# Nanobody variants against an Enterococcus BD-FAE-like protein

The target is a BD-FAE-like domain-containing protein from Enterococcus, possibly just one domain of it.

Target sequence: MKILPITMEDTQNKLTVHAMGYVMDTIPEIDPNRRRPAIIICPGGGYHRLSPRESEPVAIQMLALGYQAFILQYSVDAESFYPKQLFQLAHLIRYVRQHAMEFTVDPEKIVVAGFSAVGHLT

Starting nanobody: QLQLVESGGGLVQAGGSLRLSCTASGSIIQEGWFRQGPGKEREFVAVIIVDLGRTYYVDSVKGRFTISRDNAKNTLYLQMNSLKSEDTAVYYCAALLEESDGSFYWGKGTRVTVSS

Predicted structure:
Amino acid sequence: MKILPITMEDTQNKLTVHAMGYVMDTIPEIDPNRRRPAIIICPGGGYHRLSPRESEPVAIQMLALGYQAFILQYSVDAESFYPKQLFQLAHLIRYVRQHAMEFTVDPEKIVVAGFSAVGHLT
Amino acid sequence: QLQLVESGGGLVQAGGSLRLSCTASGSIIQEGWFRQGPGKEREFVAVIIVDLGRTYYVDSVKGRFTISRDNAKNTLYLQMNSLKSEDTAVYYCAALLEESDGSFYWGKGTRVTVSS
Repeated sequence: MKILPITMEDTQNKLTVHAMGYVMDTIPEIDPNRRRPAIIICPGGGYHRLSPRESEPVAIQMLALGYQAFILQYSVDAESFYPKQLFQLAHLIRYVRQHAMEFTVDPEKIVVAGFSAVGHLT
Repeated sequence: QLQLVESGGGLVQAGGSLRLSCTASGSIIQEGWFRQGPGKEREFVAVIIVDLGRTYYVDSVKGRFTISRDNAKNTLYLQMNSLKSEDTAVYYCAALLEESDGSFYWGKGTRVTVSS
């Protein structure tokens, strides 16, 4: 298992996007070609009510279920740059797709949990 | 080389409807509509996260505007109903593409004028 800090810059929107990747290694003796679905965890919002500290145990649980896991570390205080959280999520989705081979992720199987910072996503 | 082309703007009476289109090339991650009214800053209108099908609207258009996509044509739509004079603006399509350097791409805009 690798724990990977991720930083992305968006100079157009004056955003620095932070995330943490939790990536299981392949086991060549079992399945050298395994590609996992990815889950992006958006803490601090919605029906999940996860604090940032509670997000890592959720990521580890998702690894056990066969996902590669990514915690979005977005800021909730940038109201003047609305909808900043949607841009941050979009950047992480793009990053995971661009690095799908490195992360052993199926780029067509990315799901998101806990995104409710905009109060209208459902 | 990556281009967003808006269409469907025009002059319409208050209470009327227009449908805007935005055609893009490439793999869209997130796509949306922004507008700039006379003497105003550009404001967010609506967005779709393509893989998730999730949408968000600014409160002033909620219930009147609908964002959608035809994924086969790689075309974004904005159905604008019950138009008000306050909706008069240049409407811009913007997208984040997988193939880009992480920049959002913007169209040149299409003008919508709502007359009383």

All structures and outcomes here come from computed models of the complex, not from measurements.

## Glycine in place of Ser103

Binder Ser103 only grazes target Gln12. What happens when glycine removes its side chain?

Predicted affinity rises, and this variant becomes the reference, the design on which further changes are made and judged. Gly103 brushes target Asp10, Asn13 and His91. Backbone hydrogen bonds form from binder Ser100 to target Gln98 and from binder Gly102 to target Arg94, while binder Glu98 loses its bond to Arg94. Glycine's flexibility may let the loop settle better.

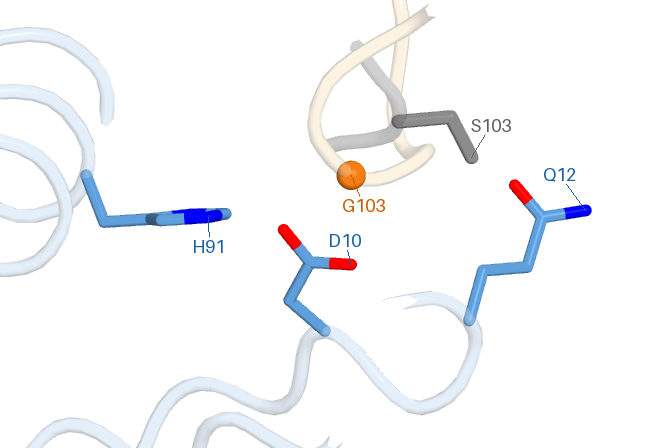
Glycine (orange) in place of Ser103 (gray), with target Asp10, Gln12 and His91 (blue). Only one of the repeated predictions is pictured each time, with dashes for its possible hydrogen bonds; the text counts only contacts that most of the models share.

## Phenylalanine in place of Tyr56

Binder Tyr56 lies against target Leu86, Val118, Gly119 and Thr122. Does its hydroxyl matter?

The variant ranks about level, so the reference stays. Phe56 meets target Leu86, Phe115 and Gly119, suggesting that the ring alone suffices.

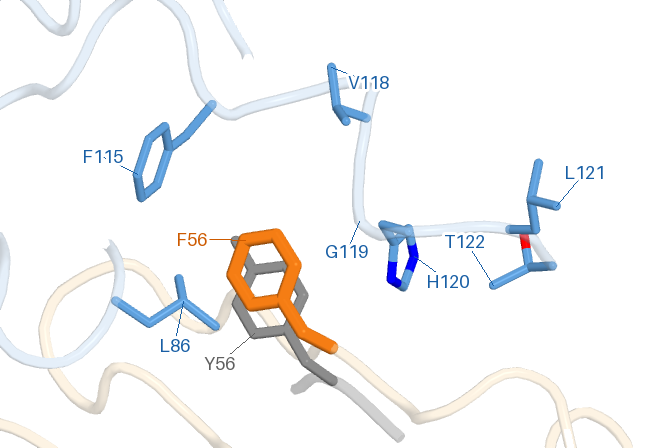
Phenylalanine in place of Tyr56, with target Leu86, Phe115, Val118 and Gly119.

## Isoleucine in place of Phe104

Binder Phe104 rests on target Phe87, Ala90 and His91, and its backbone hydrogen-bonds to Asp10 and Asn13. Can a branched aliphatic side chain stand in?

The calculation strongly disfavors it and finds no reliable binding arrangement. Isoleucine probably cannot cover this partly aromatic patch as a broad, flat ring does. Phe104 stays.

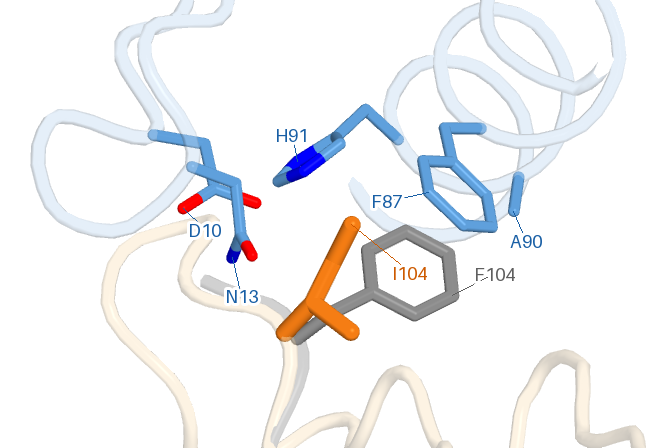
Isoleucine in place of Phe104, overlaid on the reference pose, with target Phe87, Ala90 and His91.

## Threonine in place of Leu52

Binder Leu52 contacts Val112 on a target strand. How does a shorter, more polar residue fare?

Predicted affinity falls sharply, and the nanobody cannot be placed with confidence. Threonine likely gives up nonpolar contact while bringing a hydroxyl to a greasy surface. Leucine is retained.

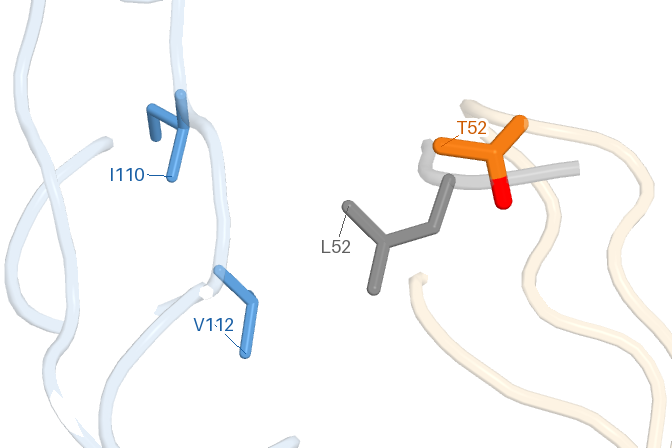
Threonine in place of Leu52, overlaid on the reference pose, with target Ile110 and Val112.

## Leucine in place of both Ile29 and Val47

Binder Ile29 sits against Ala90, Ile93 and Arg94 on a target helix, while binder Val47 just reaches target Leu86. What do leucines do here?

This variant ranks far lower, lacks a dependable pose and is dropped. Altered branching at 29 or extra bulk at 47 could spoil the fit, but their effects cannot be separated.

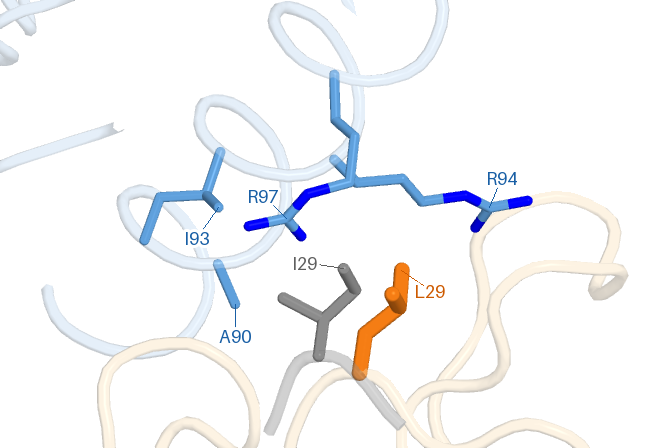
Leucine in place of Ile29, with target Ala90, Ile93, Arg94 and Arg97.

## Aspartate in place of both Glu99 and Ser100

Binder Glu99 has no lasting target contact, and the backbone of neighboring Ser100 hydrogen-bonds to target Arg94 and Gln98. How does an aspartate pair compare?

The calculation favors the pair, and both changes enter the reference. The contacts do not explain why: Asp99 has no steady partner, and Asp100 keeps the same bonds. Added negative charge near the target's arginines may help, though neither change can be credited alone.

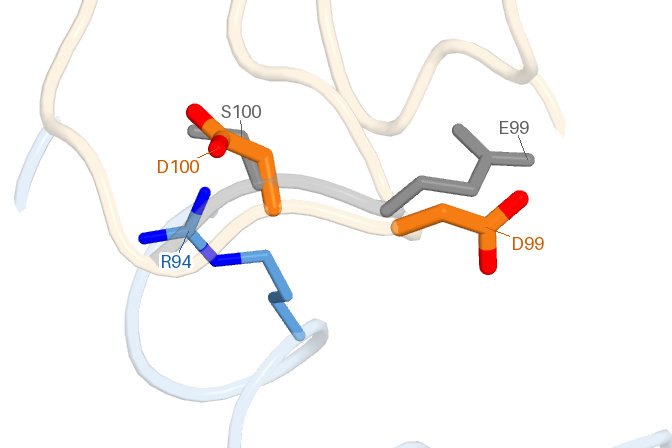
Aspartate in place of both Glu99 and Ser100, with target Arg94.

## Serine in place of Arg54, phenylalanine in place of Leu96

Binder Arg54 hydrogen-bonds to the backbone of target Val112, and binder Leu96 nestles against target Ala90, His91 and Arg94. What follows from shrinking one and enlarging the other?

Predicted affinity is much lower, and neither change is kept. Ser54 has no stable contact. Phe96 keeps leucine's partners, but binder Ile29 leaves target Ala90, and binder Phe104 loses its bonds to target Asp10 and Asn13. Lost contact at 54, crowding at 96 or both may be responsible.

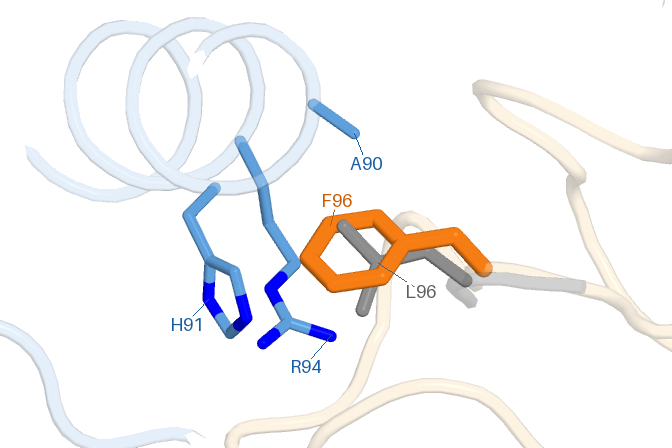
Phenylalanine in place of Leu96, with target Ala90, His91 and Arg94.

## Isoleucine in place of Arg54, glutamate in place of Gly102

Binder Arg54 bonds to target Val112, and binder Gly102 uses its backbone to bond to target Arg94. Where does a nonpolar 54 with an acidic 102 rank?

It ranks about even with the reference, which stands. Ile54 finds no steady partner, while Glu102 preserves the backbone bond. Binder Asp100 gains a salt bridge to target Arg94, but binder Glu98 and Phe104 lose packing against target Arg97 and Ala90, respectively. Gains and losses may cancel.

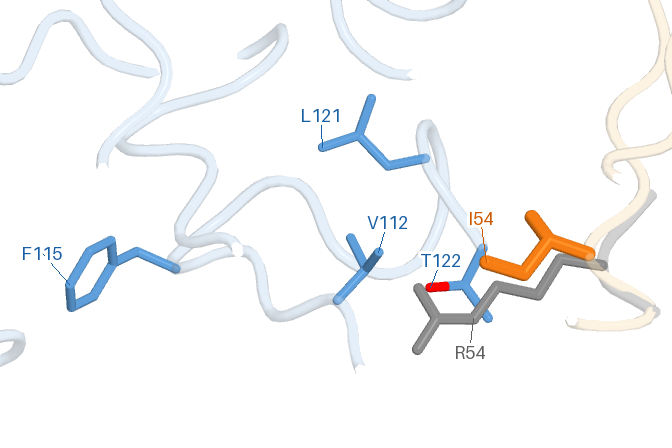
Isoleucine in place of Arg54, with target Val112, Phe115, Leu121 and Thr122.

## Methionine in place of Gln30, serine in place of Gly102

Binder Gln30 touches target Ala90 and hydrogen-bonds to the backbone of Leu86, while binder Gly102 bonds to target Arg94. Do methionine and serine shift the balance?

Predicted affinity is essentially unchanged, and neither is adopted. Met30 lies along target Leu86, Phe87 and Ala90, perhaps repaying the lost hydrogen bond with nonpolar contact. Ser102 keeps the backbone bond.

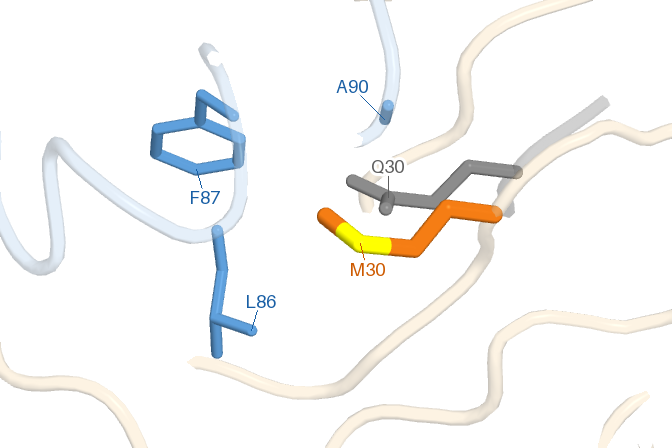
Methionine in place of Gln30, with target Leu86, Phe87 and Ala90.

## Threonine in place of Ile49, glutamate in place of Asp101

Binder Ile49 skims target Leu89 and Ile93, and binder Asp101 lightly meets target Arg94 and Gln98. What comes of adding polarity to the first and length to the second?

The pair is heavily disfavored by the calculation, yields no trustworthy pose and is set aside. Such light contacts do not explain the drop; either original residue might support the binder's own shape.

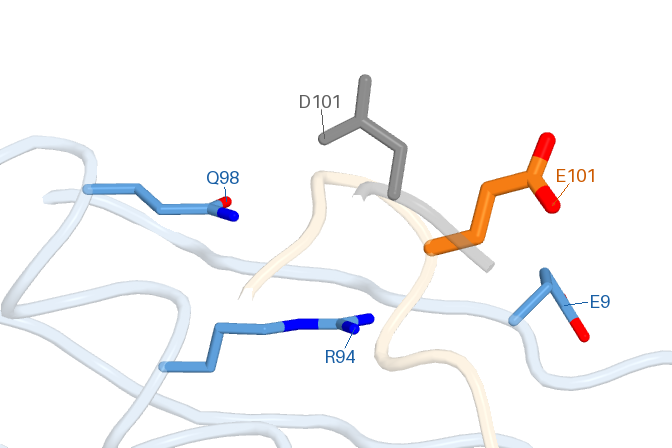
Glutamate in place of Asp101, overlaid on the reference pose, with target Glu9, Arg94 and Gln98.

## Phenylalanine in place of Tyr56, glutamate in place of Gly102

Binder Tyr56 now leans on target Leu86 and Phe115, and binder Gly102 still bonds to target Arg94. How do these two changes behave together?

The ranking hardly moves, and the reference remains. Both new residues preserve those contacts. Binder Asp100 gains a salt bridge to target Arg94, possibly offsetting the loss of the bond from binder Arg54 to target Val112.

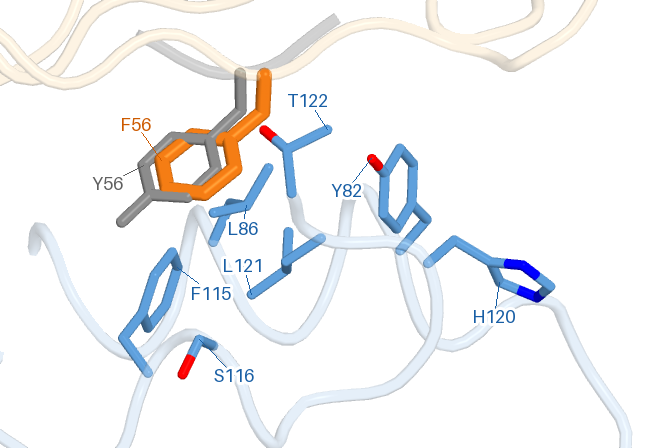
Phenylalanine in place of Tyr56, with target Tyr82, Leu86 and Phe115.

## Phenylalanine in place of Leu96, serine in place of Gly102

Binder Leu96 covers target Ala90, His91 and Arg94, the last also bonded by binder Gly102. How does a ring at 96 fare alongside serine at 102?

The variant ranks lower and is not kept. Both positions hold their partners, but binder Ile29 and Glu98 lose packing against target Ala90 and Arg97, respectively, and binder Asp100 loses its bond to target Gln98. Since Ser102 is tolerated in another pairing, the ring is the likelier cause, though it is not tested alone.

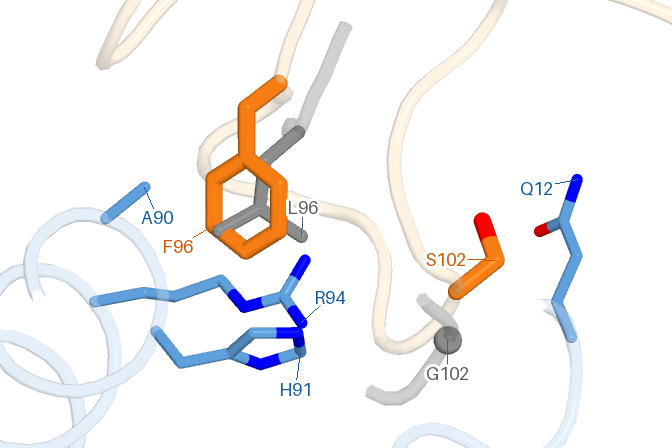
Phenylalanine in place of Leu96 and serine in place of Gly102, with target Gln12, Ala90, His91 and Arg94.

## Serine in place of Leu96

What if a small, polar residue takes over from binder Leu96 against target Ala90, His91 and Arg94?

Predicted affinity falls steeply, with no convincing complex. Serine probably leaves a gap against the helix, and leucine stays.

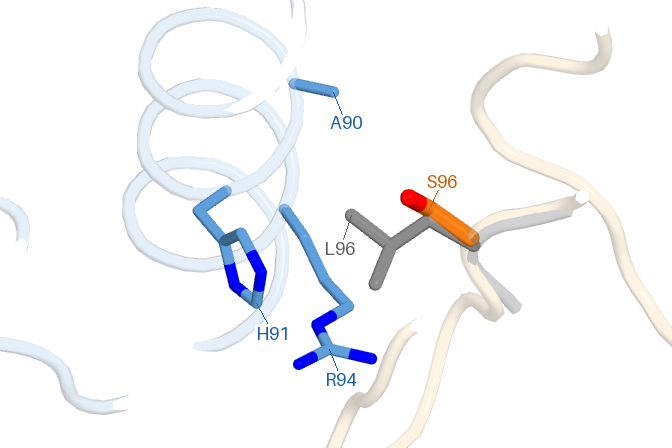
Serine in place of Leu96, overlaid on the reference pose, with target Ala90, His91 and Arg94.

## Isoleucine in place of Leu96

Isoleucine matches binder Leu96 in size but branches nearer the backbone. How does it suit target Ala90, His91 and Arg94?

It ranks far below the reference, with no reliable pose, and is dropped. Shape appears to matter here as well as hydrophobicity.

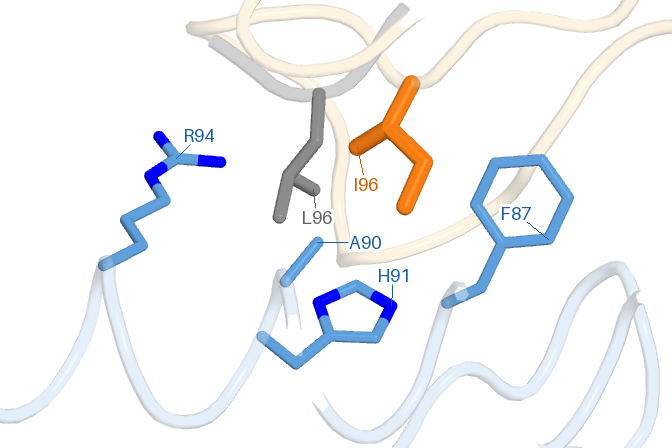
Isoleucine in place of Leu96, with target Phe87, Ala90, His91 and Arg94.

## Tyrosine in place of Asp101

Binder Asp101 makes only glancing contact with target Arg94 and Gln98. What does a large, neutral ring do there?

Predicted affinity is far lower and the binder's placement is uncertain, so aspartate remains. The contacts offer little explanation. A short acidic side chain may stabilize the loop, which would also fit the result for the pair containing Glu101.

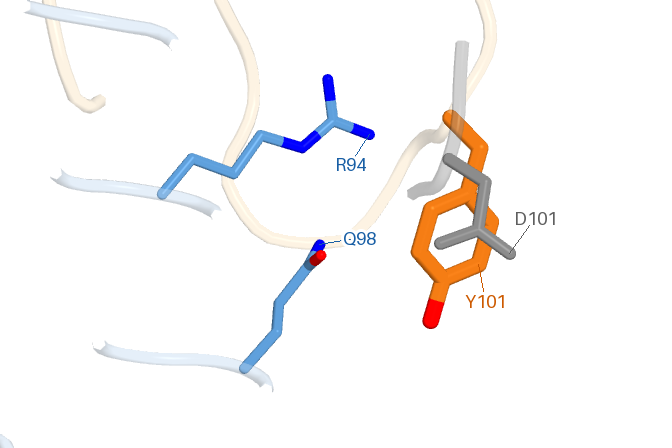
Tyrosine in place of Asp101, with target Arg94 and Gln98.

## Phenylalanine in place of Arg54, aspartate in place of Leu97

Binder Arg54 bonds to target Val112, and the backbone of binder Leu97 bonds to target Arg94. What do a ring and an acid bring?

The calculation has no clear preference, so the reference holds. Phe54 reaches target Leu86 and Leu121, and Asp97 keeps the backbone bond. Binder Phe44 gains contact with target Phe87, and binder Asp100 a salt bridge to target Arg94. These gains may be offset as binder Ile29, Glu98 and Phe104 lose packing against target Ile93, Arg97 and Ala90, respectively.

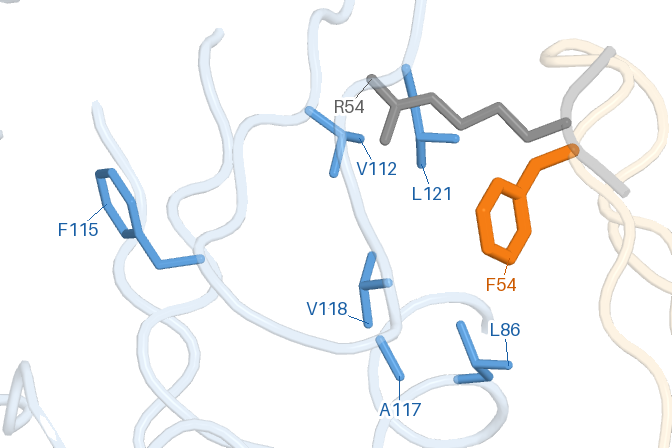
Phenylalanine in place of Arg54, with target Leu86, Val112 and Leu121.

## Valine in place of Asp51, phenylalanine in place of Arg54

Binder Asp51 forms a salt bridge with target Arg97, and binder Arg54 bonds to target Val112. What happens when both become nonpolar?

This variant ranks higher and becomes the reference. Val51 grazes target Ile93 and Arg97, Phe54 rests on target Leu86 and Leu121, and binder Leu52 gains contact with target Ile93. Binder Ile29, Phe44 and Glu98 lose packing against target Ile93, Tyr82 and Arg97, respectively. A more continuous hydrophobic patch may outweigh the losses, but neither change is isolated.

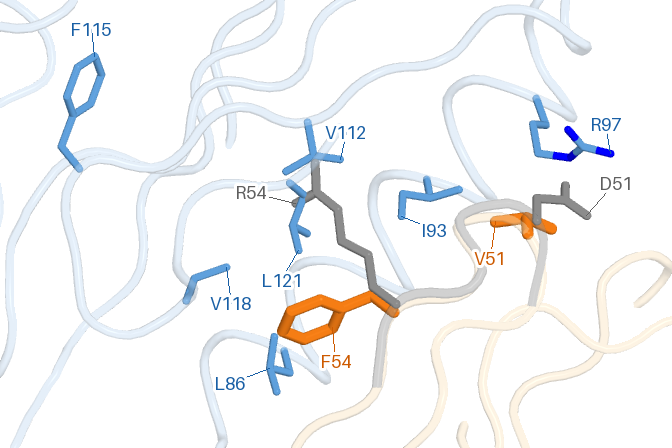
Valine in place of Asp51 and phenylalanine in place of Arg54, with target Leu86, Ile93, Arg97 and Leu121.

## Methionine in place of Gln30, phenylalanine in place of Leu96

Binder Gln30 and Leu96 both touch target Ala90, and Leu96 also meets target His91 and Arg94. How do methionine and phenylalanine compare in this setting?

Predicted affinity stays about the same, and neither is carried forward. Met30 contacts target Leu86 and Ala90, and Phe96 keeps leucine's partners, but the pose shifts. Binder Ile29 trades target Ala90 for Ile93, binder Phe34 and Phe44 gain target Pro83 and Leu86, respectively, and binder Leu52 leaves target Ile93 and Val112. The shift may make room for the ring.

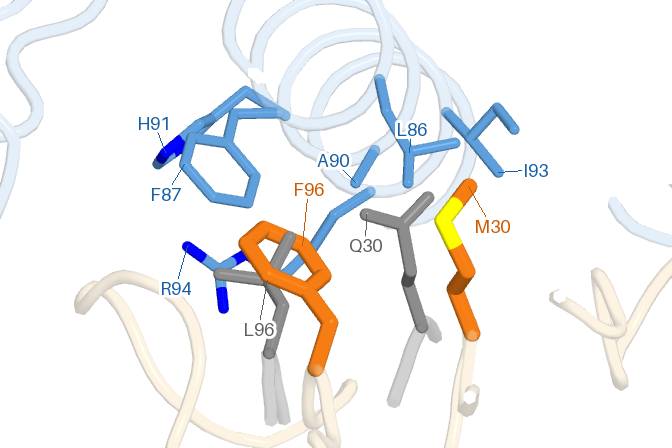
Methionine in place of Gln30 and phenylalanine in place of Leu96, with target Leu86, Ala90, His91 and Arg94.

## What the predictions favor

The best design overall carries Val51, Phe54, Asp99, Asp100 and Gly103. It ranks far higher than the start, and its interface is predicted with moderate confidence.

Final nanobody: QLQLVESGGGLVQAGGSLRLSCTASGSIIQEGWFRQGPGKEREFVAVIIVVLGFTYYVDSVKGRFTISRDNAKNTLYLQMNSLKSEDTAVYYCAALLEDDDGGFYWGKGTRVTVSS

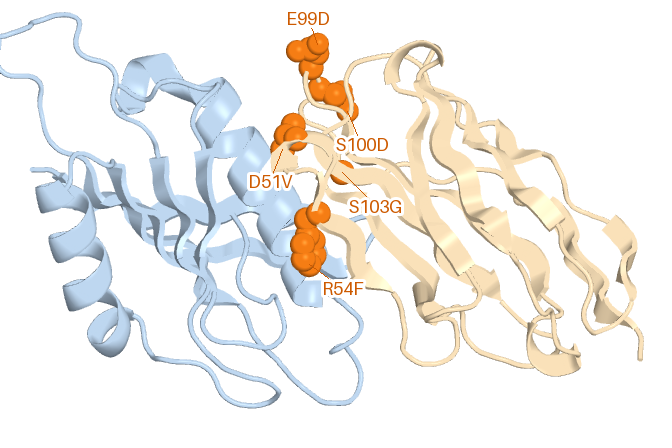
The final complex, with the target pale blue, the binder pale orange and side chains that differ from the start as orange spheres.

The predictions favor closely fitting nonpolar side chains along target Phe87, Ala90, His91 and Arg94, supplied by binder Ile29, Leu96 and Phe104. Next to these, they favor binder Leu52 against target Ile93 and Val112, and binder Phe54, paired with Val51, against target Leu86 and Leu121. Either tyrosine or phenylalanine serves at binder position 56.

Around target Arg94, Arg97 and Gln98, they favor an acidic binder loop with glycine at 103, a salt bridge from Glu98 and backbone hydrogen bonds from positions 97, 98, 100 and 102. Position 102 accepts glycine, serine or glutamate.

The predictions argue against serine or isoleucine at binder position 96, isoleucine at 104, threonine at 52 and tyrosine at 101. They also disfavor Leu29 with Leu47 and Thr49 with Glu101, and variants with Phe96 at best draw level. Even chemically similar replacements can be costly in these models, so side-chain shape deserves as much care as polarity.